# Fitting a nanobody to a viral head-tail joining protein

The target is a viral head-tail joining protein, or possibly one domain of it. Its binding site combines a helical surface carrying Lys10, Lys14 and Tyr18 with strands carrying Ile49, Arg69, Leu71, Arg95 and Lys110.

Target sequence: MSIFTDAQRKTTEKIQQYGGALRVVRTSPVDEVTGTGGVDTIVGSGKAIQTEYSTRAIDGDKIKVGDKRLLVEASVVLQEDDKVQFAGKIWTVKRIEELNLDGNTRIFAKVQVRA

Starting nanobody: EVQLQASGGGLVQAGGSLRLSCAASGSLFRMYTMAWYRQSPGKERELVAKSWDTDTEYADSVKGRFTISNDAAKNTVDLQMNSLKPEDTAVYYCNADLNGFYDDSSEEDQVWGQGTQVTVSS

Predicted structure:
Amino acid sequence: MSIFTDAQRKTTEKIQQYGGALRVVRTSPVDEVTGTGGVDTIVGSGKAIQTEYSTRAIDGDKIKVGDKRLLVEASVVLQEDDKVQFAGKIWTVKRIEELNLDGNTRIFAKVQVRA
Amino acid sequence: EVQLQASGGGLVQAGGSLRLSCAASGSLFRMYTMAWYRQSPGKERELVAKSWDTDTEYADSVKGRFTISNDAAKNTVDLQMNSLKPEDTAVYYCNADLNGFYDDSSEEDQVWGQGTQVTVSS
């Protein structure tokens, strides 16, 4: 077991123990001729821990008041602009920073979200 | 907001011991690499010790003399400094870092405590 696989396991265990349920929602494209599409589906699920940005980090541009940082377990795949359900709210993913030092082992993701 | 509160600095004679303590707010401690850094005048801040889960790492200059320990139940990280030398004189800083055991992270992912002065007289 590599040190990165061990780090992934330990990090996942902590997120599973202390985190809440997170669901990834994606909206299908709308066909403007037929009016079909635009349907939300759950495309992934897992656990995340919500943390706060410090007052110093909030600049009103990159990180806005009310933004949260989610620590998301490695099993969850996210894209910018995905919607996530977490802590009774729906959030938009603004930025994703994965910790993946060997290129093969995603340890966890730090995800900036906005309601 | 996450905050770190460091304590335990002071004046001690060479060969003596000192224990620094750092208290972290909330559950932040469980996910962060906790570390002690030090800085002498005119020098760059340097890592002294870091701890994440059961893993520890020490600067070569302090191995065998300093011990980092953490207590998740109390949300504290301590640095036991034995066999102190005048060269250990510095301001010591507590740090919490989301990526810190395996890689440096950006400033937004780090929290720094206030420094505490350690002075070792000969």

All structures and binding effects here are computed predictions, not experimental findings. Numbering runs sequentially along each chain, without an antibody scheme. Every edit is to the binder, and each mutant is built from and compared with the reference, the best design so far.

## CDR3 and its neighboring loops

Q: In CDR3, Tyr102 rests against target Ala7 and Leu101, while Asp109 forms salt bridges with target Arg69 and Lys110. What does Tyr102Trp/Asp109Tyr do?

A: It is predicted to destabilize the complex greatly, and no reliable pose emerges. Lost charge pairing is a plausible cause, but this mutant cannot separate the edits.

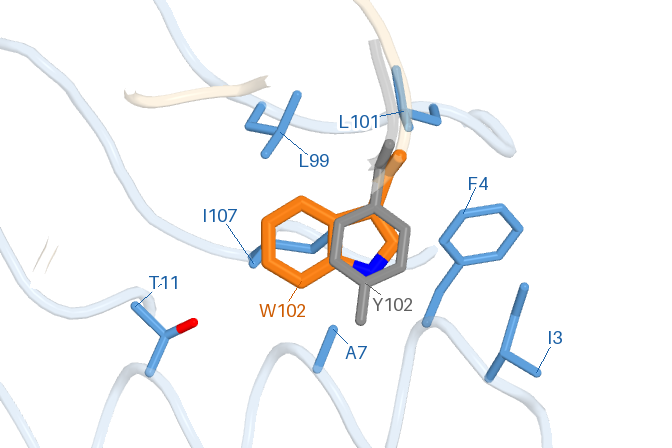
Tyr102Trp near target Ala7, Leu99 and Leu101, with the old side chain gray, the new one orange and target residues blue. Only one of the repeated predictions is pictured each time, with dashes for its possible hydrogen bonds; the text counts only contacts that most of the models share.

Q: Binder Asn99 touches target Leu99 and hydrogen-bonds to target Lys110. How does Asn99Tyr fare?

A: The edit is predicted to destabilize the complex. Its contacts are uncertain, but a large ring may not fit where the small amide bonded.

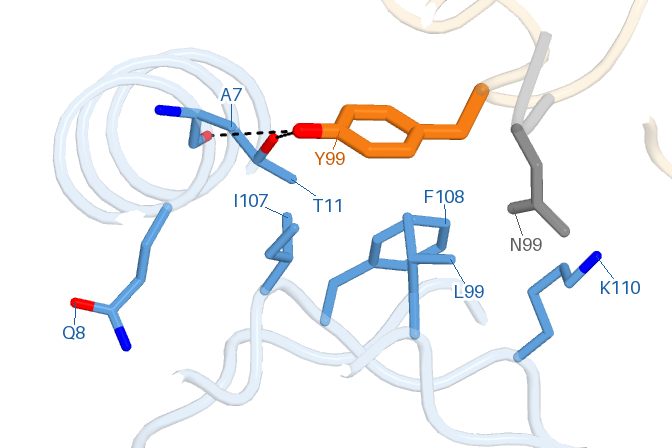
Asn99Tyr beside target Leu99 and Lys110.

Q: CDR2's Trp52 lies against target Lys10 and Lys14, while CDR3's Ser105 has no lasting contact. What follows from Trp52Ala/Ser105Phe?

A: Strong destabilization is predicted, without a dependable pose. Alanine probably cannot cover the lysines' hydrocarbon stems as tryptophan does, though the phenylalanine may also contribute.

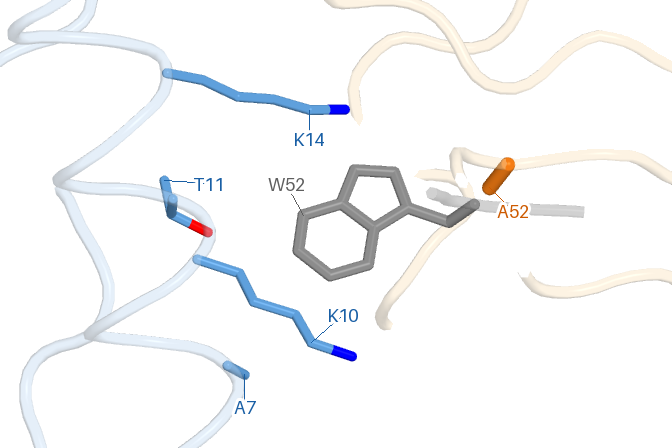
Trp52Ala beside target Lys10, Thr11 and Lys14.

Q: CDR1's Arg30 packs against and hydrogen-bonds to target Tyr18, and CDR3's Leu98 sits among target Arg69, Leu71 and Lys110. What about Arg30Ile/Leu98Tyr?

A: This pair is predicted to destabilize the complex. With the binder's placement unclear, crowding by tyrosine is only one possible explanation.

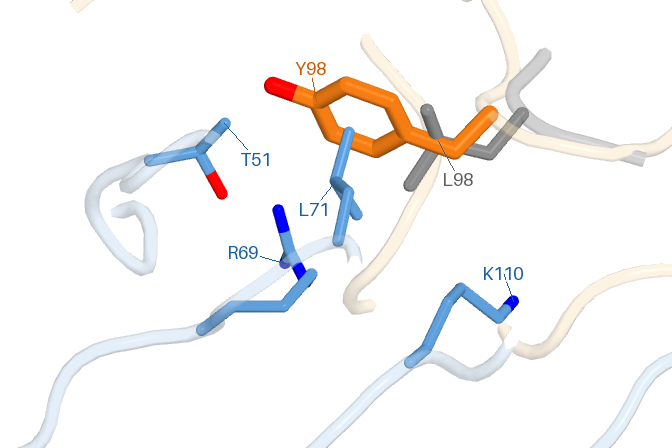
Leu98Tyr among target Arg69, Leu71 and Lys110.

Q: Leu98Phe/Ser105Tyr replaces the same leucine and the serine that lacks a steady partner. What happens?

A: The prediction is a much less stable complex, with no trustworthy pose. Either ring could obstruct the interface or reshape CDR3.

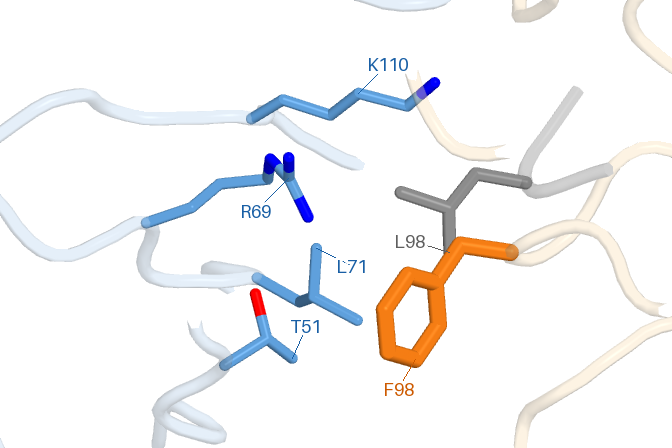
Leu98Phe among target Arg69, Leu71 and Lys110.

Q: Binder Glu108 forms salt bridges with target Lys62 and Arg95, and binder Tyr102 touches target Ala7 and Leu101. How does Tyr102Arg/Glu108Gln compare?

A: It is predicted to destabilize the complex severely, and its contacts cannot be assigned. Both edits make CDR3 less negative, which may suit this basic surface poorly.

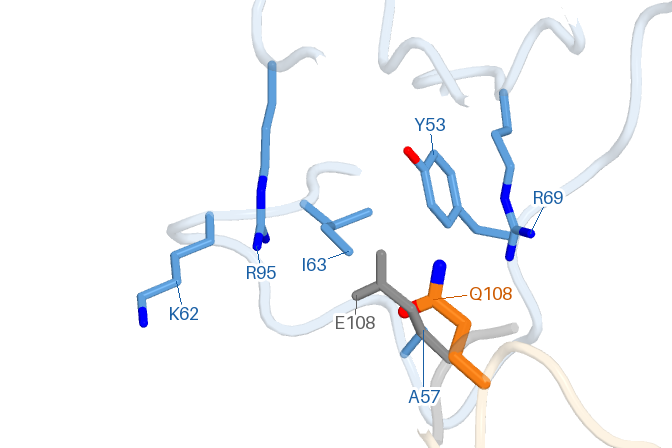
Glu108Gln near target Lys62, Arg69 and Arg95.

Q: Binder Asp109 pairs with target Arg69 and Lys110 but also lies near the target's acidic Glu97. What does Asp109Asn do?

A: Destabilization is predicted, with no settled pose. Because asparagine keeps roughly the same shape, the salt bridges probably outweigh the nearby repulsion.

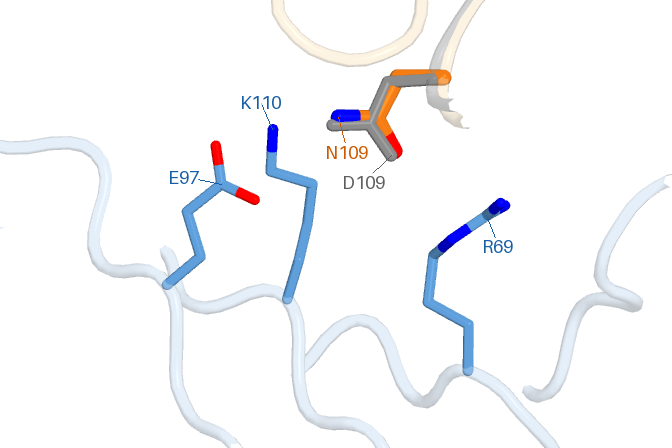
Asp109Asn near target Arg69, Glu97 and Lys110.

## CDR1 and CDR2 along the helix

Q: The starting design is still the reference, with its Arg30 bonded to target Tyr18. What is the effect of Arg30Phe?

A: Predicted stability is essentially unchanged, so the edit is not kept. The ring touches target Lys14, Tyr18 and Ile49, perhaps offsetting the lost hydrogen bond.

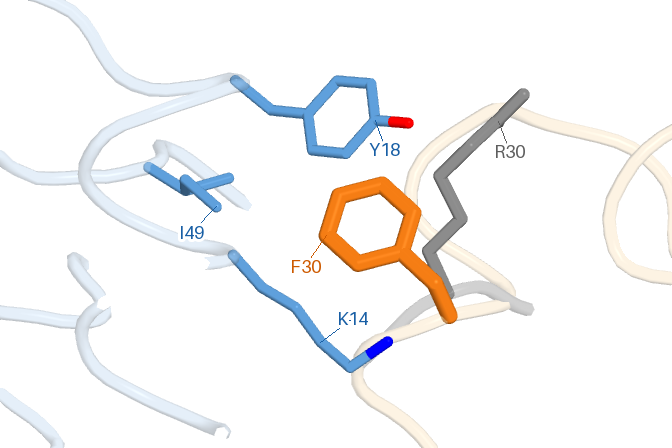
Arg30Phe beside target Lys14, Tyr18 and Ile49.

Q: What if that arginine beside target Tyr18 is replaced through Arg30Ile alone?

A: This is predicted to stabilize the complex and becomes the reference. Ile30 packs against target Lys14 and Tyr18, and binder Leu28 now reaches that tyrosine too. A compact nonpolar group may fit here better than a ring or a charge. The result also implicates Leu98Tyr in the earlier pair.

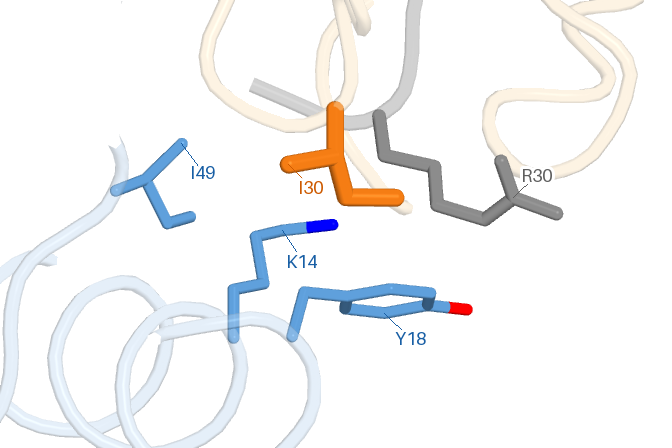
Arg30Ile beside target Lys14, Tyr18 and Ile49.

Q: CDR1's Ser27 only grazes target Thr51 and Glu52. How does Ser27Tyr fare?

A: A less stable complex is predicted. The tyrosine packs against target Thr51, but binder Trp52 loses target Thr11 and binder Asn99 loses its bond to target Lys110. The extra bulk may shift the whole binder.

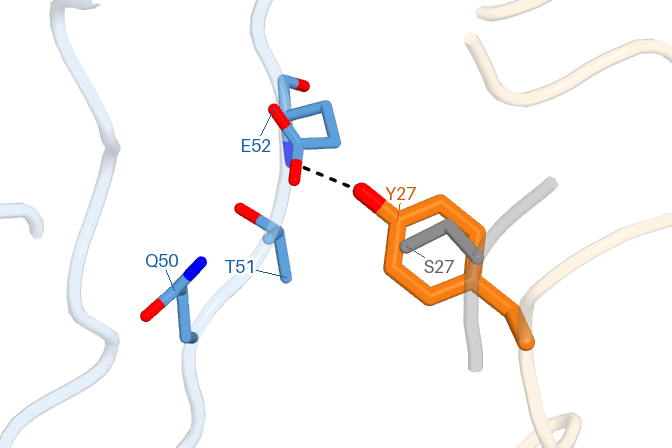
Ser27Tyr near target Gln50, Thr51 and Glu52.

Q: Ser27Ile/Asp53Phe changes that serine along with CDR2's Asp53, which forms salt bridges with target Lys10 and Lys14. What results?

A: Together they are predicted to destabilize the complex. Ile27 hardly reaches target Thr51, while Phe53 lies on target Lys10, Thr11 and Lys14. Binder Tyr32 also moves its hydrogen bond from target Arg69 to Thr51. The packing may not repay the lost salt bridges, although neither edit is isolated.

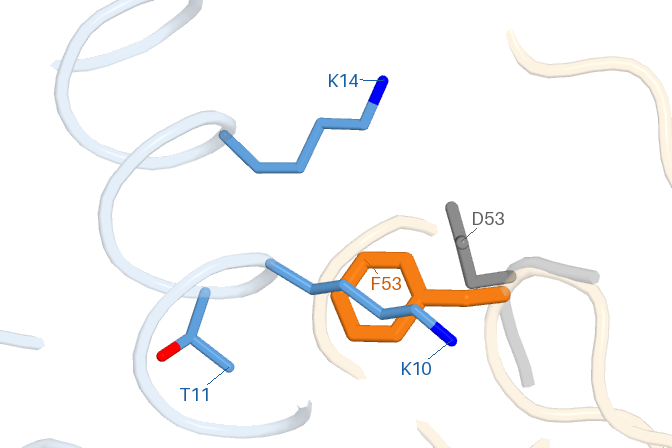
Asp53Phe beside target Lys10, Thr11 and Lys14.

## The strands and their borders

Q: Binder Leu98 contacts target Arg69, Leu71 and Lys110, and binder Asn99 hydrogen-bonds to that lysine. What does Leu98Phe/Asn99Lys do?

A: It is predicted to destabilize the complex sharply, leaving no credible pose. Crowding at position 98, a positive charge facing target Lys110, or both could be responsible.

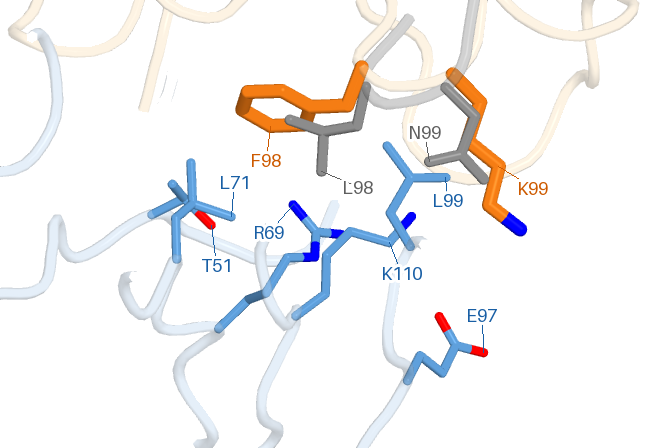
Leu98Phe/Asn99Lys near target Arg69, Leu71, Leu99 and Lys110.

Q: How does Asp109Leu, at the binder's partner for target Arg69 and Lys110, turn out?

A: Heavy destabilization is predicted, and the pose is unresolved. Like asparagine, leucine lacks the charge, but it also lacks hydrogen-bonding groups, which may explain the larger penalty.

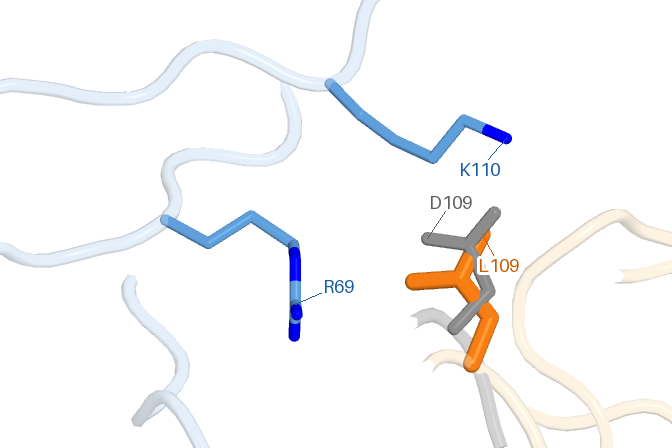
Asp109Leu beside target Arg69 and Lys110.

Q: CDR1's Leu28 leans on target Tyr18. What comes of Leu28Phe?

A: The mutant is predicted to destabilize the complex. The ring settles on target Ile49 instead, and CDR3 both gains and loses contacts, including that of binder Leu98 with target Lys110, which is lost. These mixed changes offer no clear explanation.

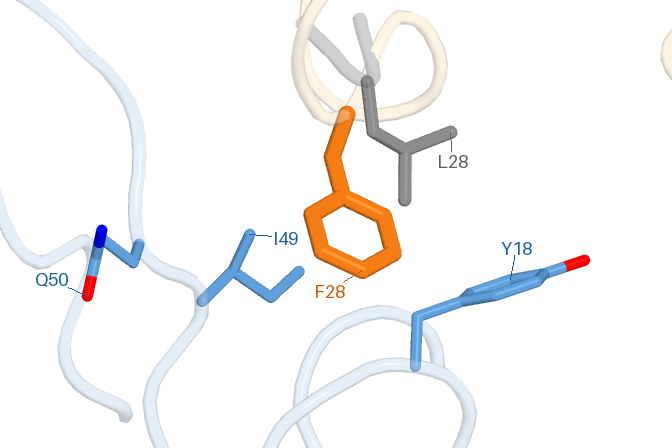
Leu28Phe near target Tyr18 and Ile49.

Q: Binder Glu108 pairs with target Lys62 and Arg95 and makes a backbone hydrogen bond to target Arg69. What about Glu108Asp?

A: The edit is predicted to destabilize the complex greatly. Aspartate merely brushes target Ala57 and Arg69, and both salt bridges disappear. Since the charge is the same, reach appears to matter.

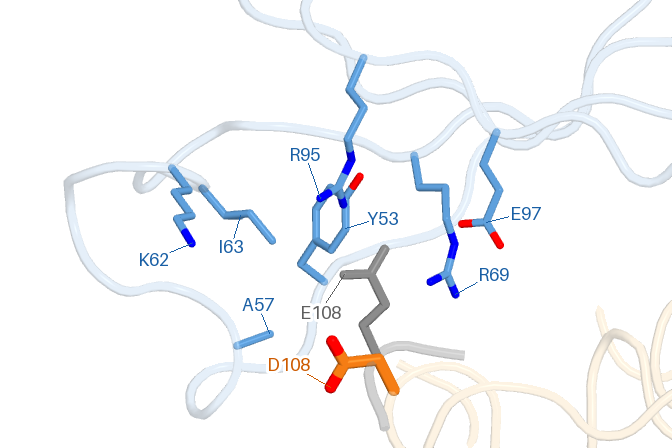
Glu108Asp near target Ala57, Lys62, Arg69 and Arg95.

Q: Binder Leu28 touches target Tyr18, and CDR2's Thr54 skims target Lys10. How does Leu28Arg/Thr54Ser compare?

A: Stabilization is predicted, and both edits join Arg30Ile in the reference. Arg28 hydrogen-bonds to the backbone of target Tyr18 and packs against target Ile49, while Ser54 has no steady partner. Binder Ser27 gains a bond to the backbone of target Glu52, though binder Asp53 loses its bridge to target Lys10. Arginine's long stem and polar tip plausibly help, but the serine's share is unknown.

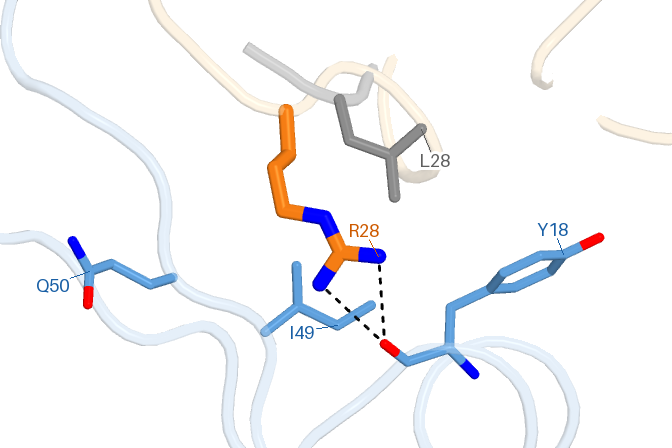
Leu28Arg near target Tyr18 and Ile49.

Q: Arg28Leu/Asn99Asp replaces that arginine at target Tyr18 and Ile49, plus the amide bonded to target Lys110. What happens?

A: The complex is predicted to be far less stable. Asp99 forms a salt bridge with target Lys110 and touches target Leu99, but Leu28 holds no steady contact and binder Ser27 loses its backbone partner. Weaker CDR1 anchoring or the cost of burying a carboxylate may outweigh the new bridge.

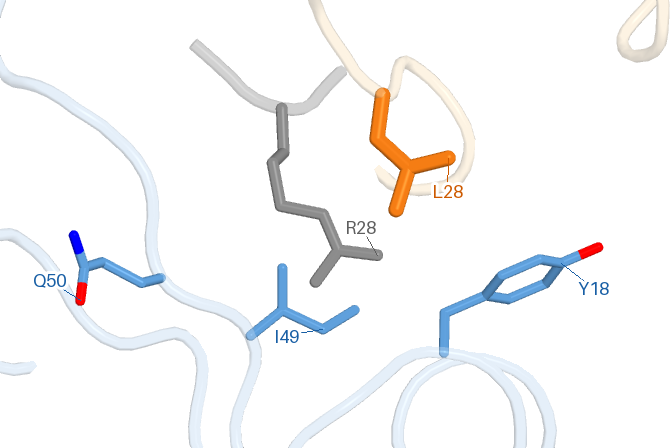
Arg28Leu near target Tyr18 and Ile49.

Q: Binder Tyr102 now contacts target Ala7, Leu99, Ile107 and Phe108 and hydrogen-bonds to target Thr11. What does Tyr102Trp do alone?

A: It is predicted to stabilize the complex and is kept. Trp102 packs against target Ala7, Thr11 and Leu99. The contacts alone do not explain the gain, though a broader ring may cover this largely nonpolar patch better. Asp109Tyr therefore probably hurt the first mutant, although the reference has since changed.

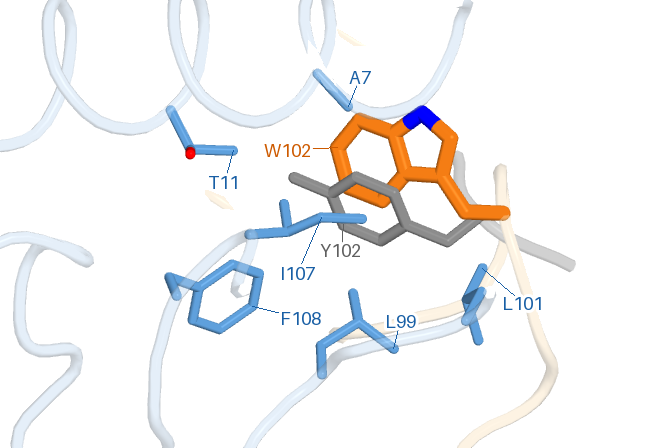
Tyr102Trp beside target Ala7, Thr11 and Leu99.

## The whole interface

The best design carries Leu28Arg/Arg30Ile/Thr54Ser/Tyr102Trp and is predicted to form a far more stable complex than the starting nanobody, with a confidently modelled interface.

Final nanobody: EVQLQASGGGLVQAGGSLRLSCAASGSRFIMYTMAWYRQSPGKERELVAKSWDSDTEYADSVKGRFTISNDAAKNTVDLQMNSLKPEDTAVYYCNADLNGFWDDSSEEDQVWGQGTQVTVSS

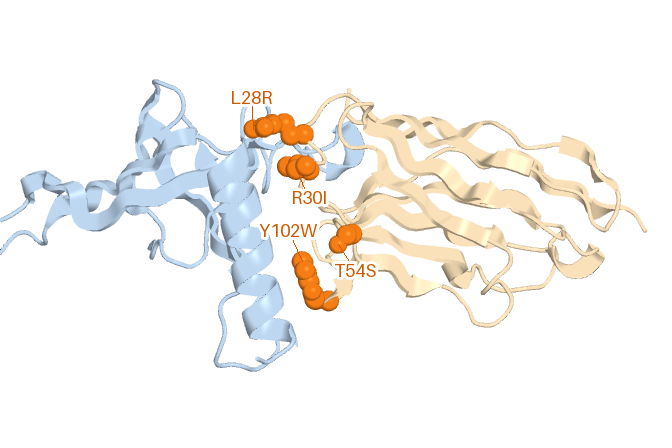
The final complex, with the target pale blue, the binder pale orange and side chains that differ from the start as orange spheres.

Against the target's basic strands, the predictions favor an acidic CDR3: binder Asp109 for target Arg69 and Lys110, and the full length of binder Glu108 for target Arg95. Beside these, they favor keeping binder Leu98 and Asn99 and placing tryptophan at 102.

Along the helix, they favor isoleucine at binder position 30. Paired edits give less certain support for arginine at 28 and for keeping binder Trp52 and Asp53 against the target's lysines. They argue against neutralizing binder Asp109, shortening Glu108, or adding aromatic rings at binder positions 27, 28, 99 and probably 98.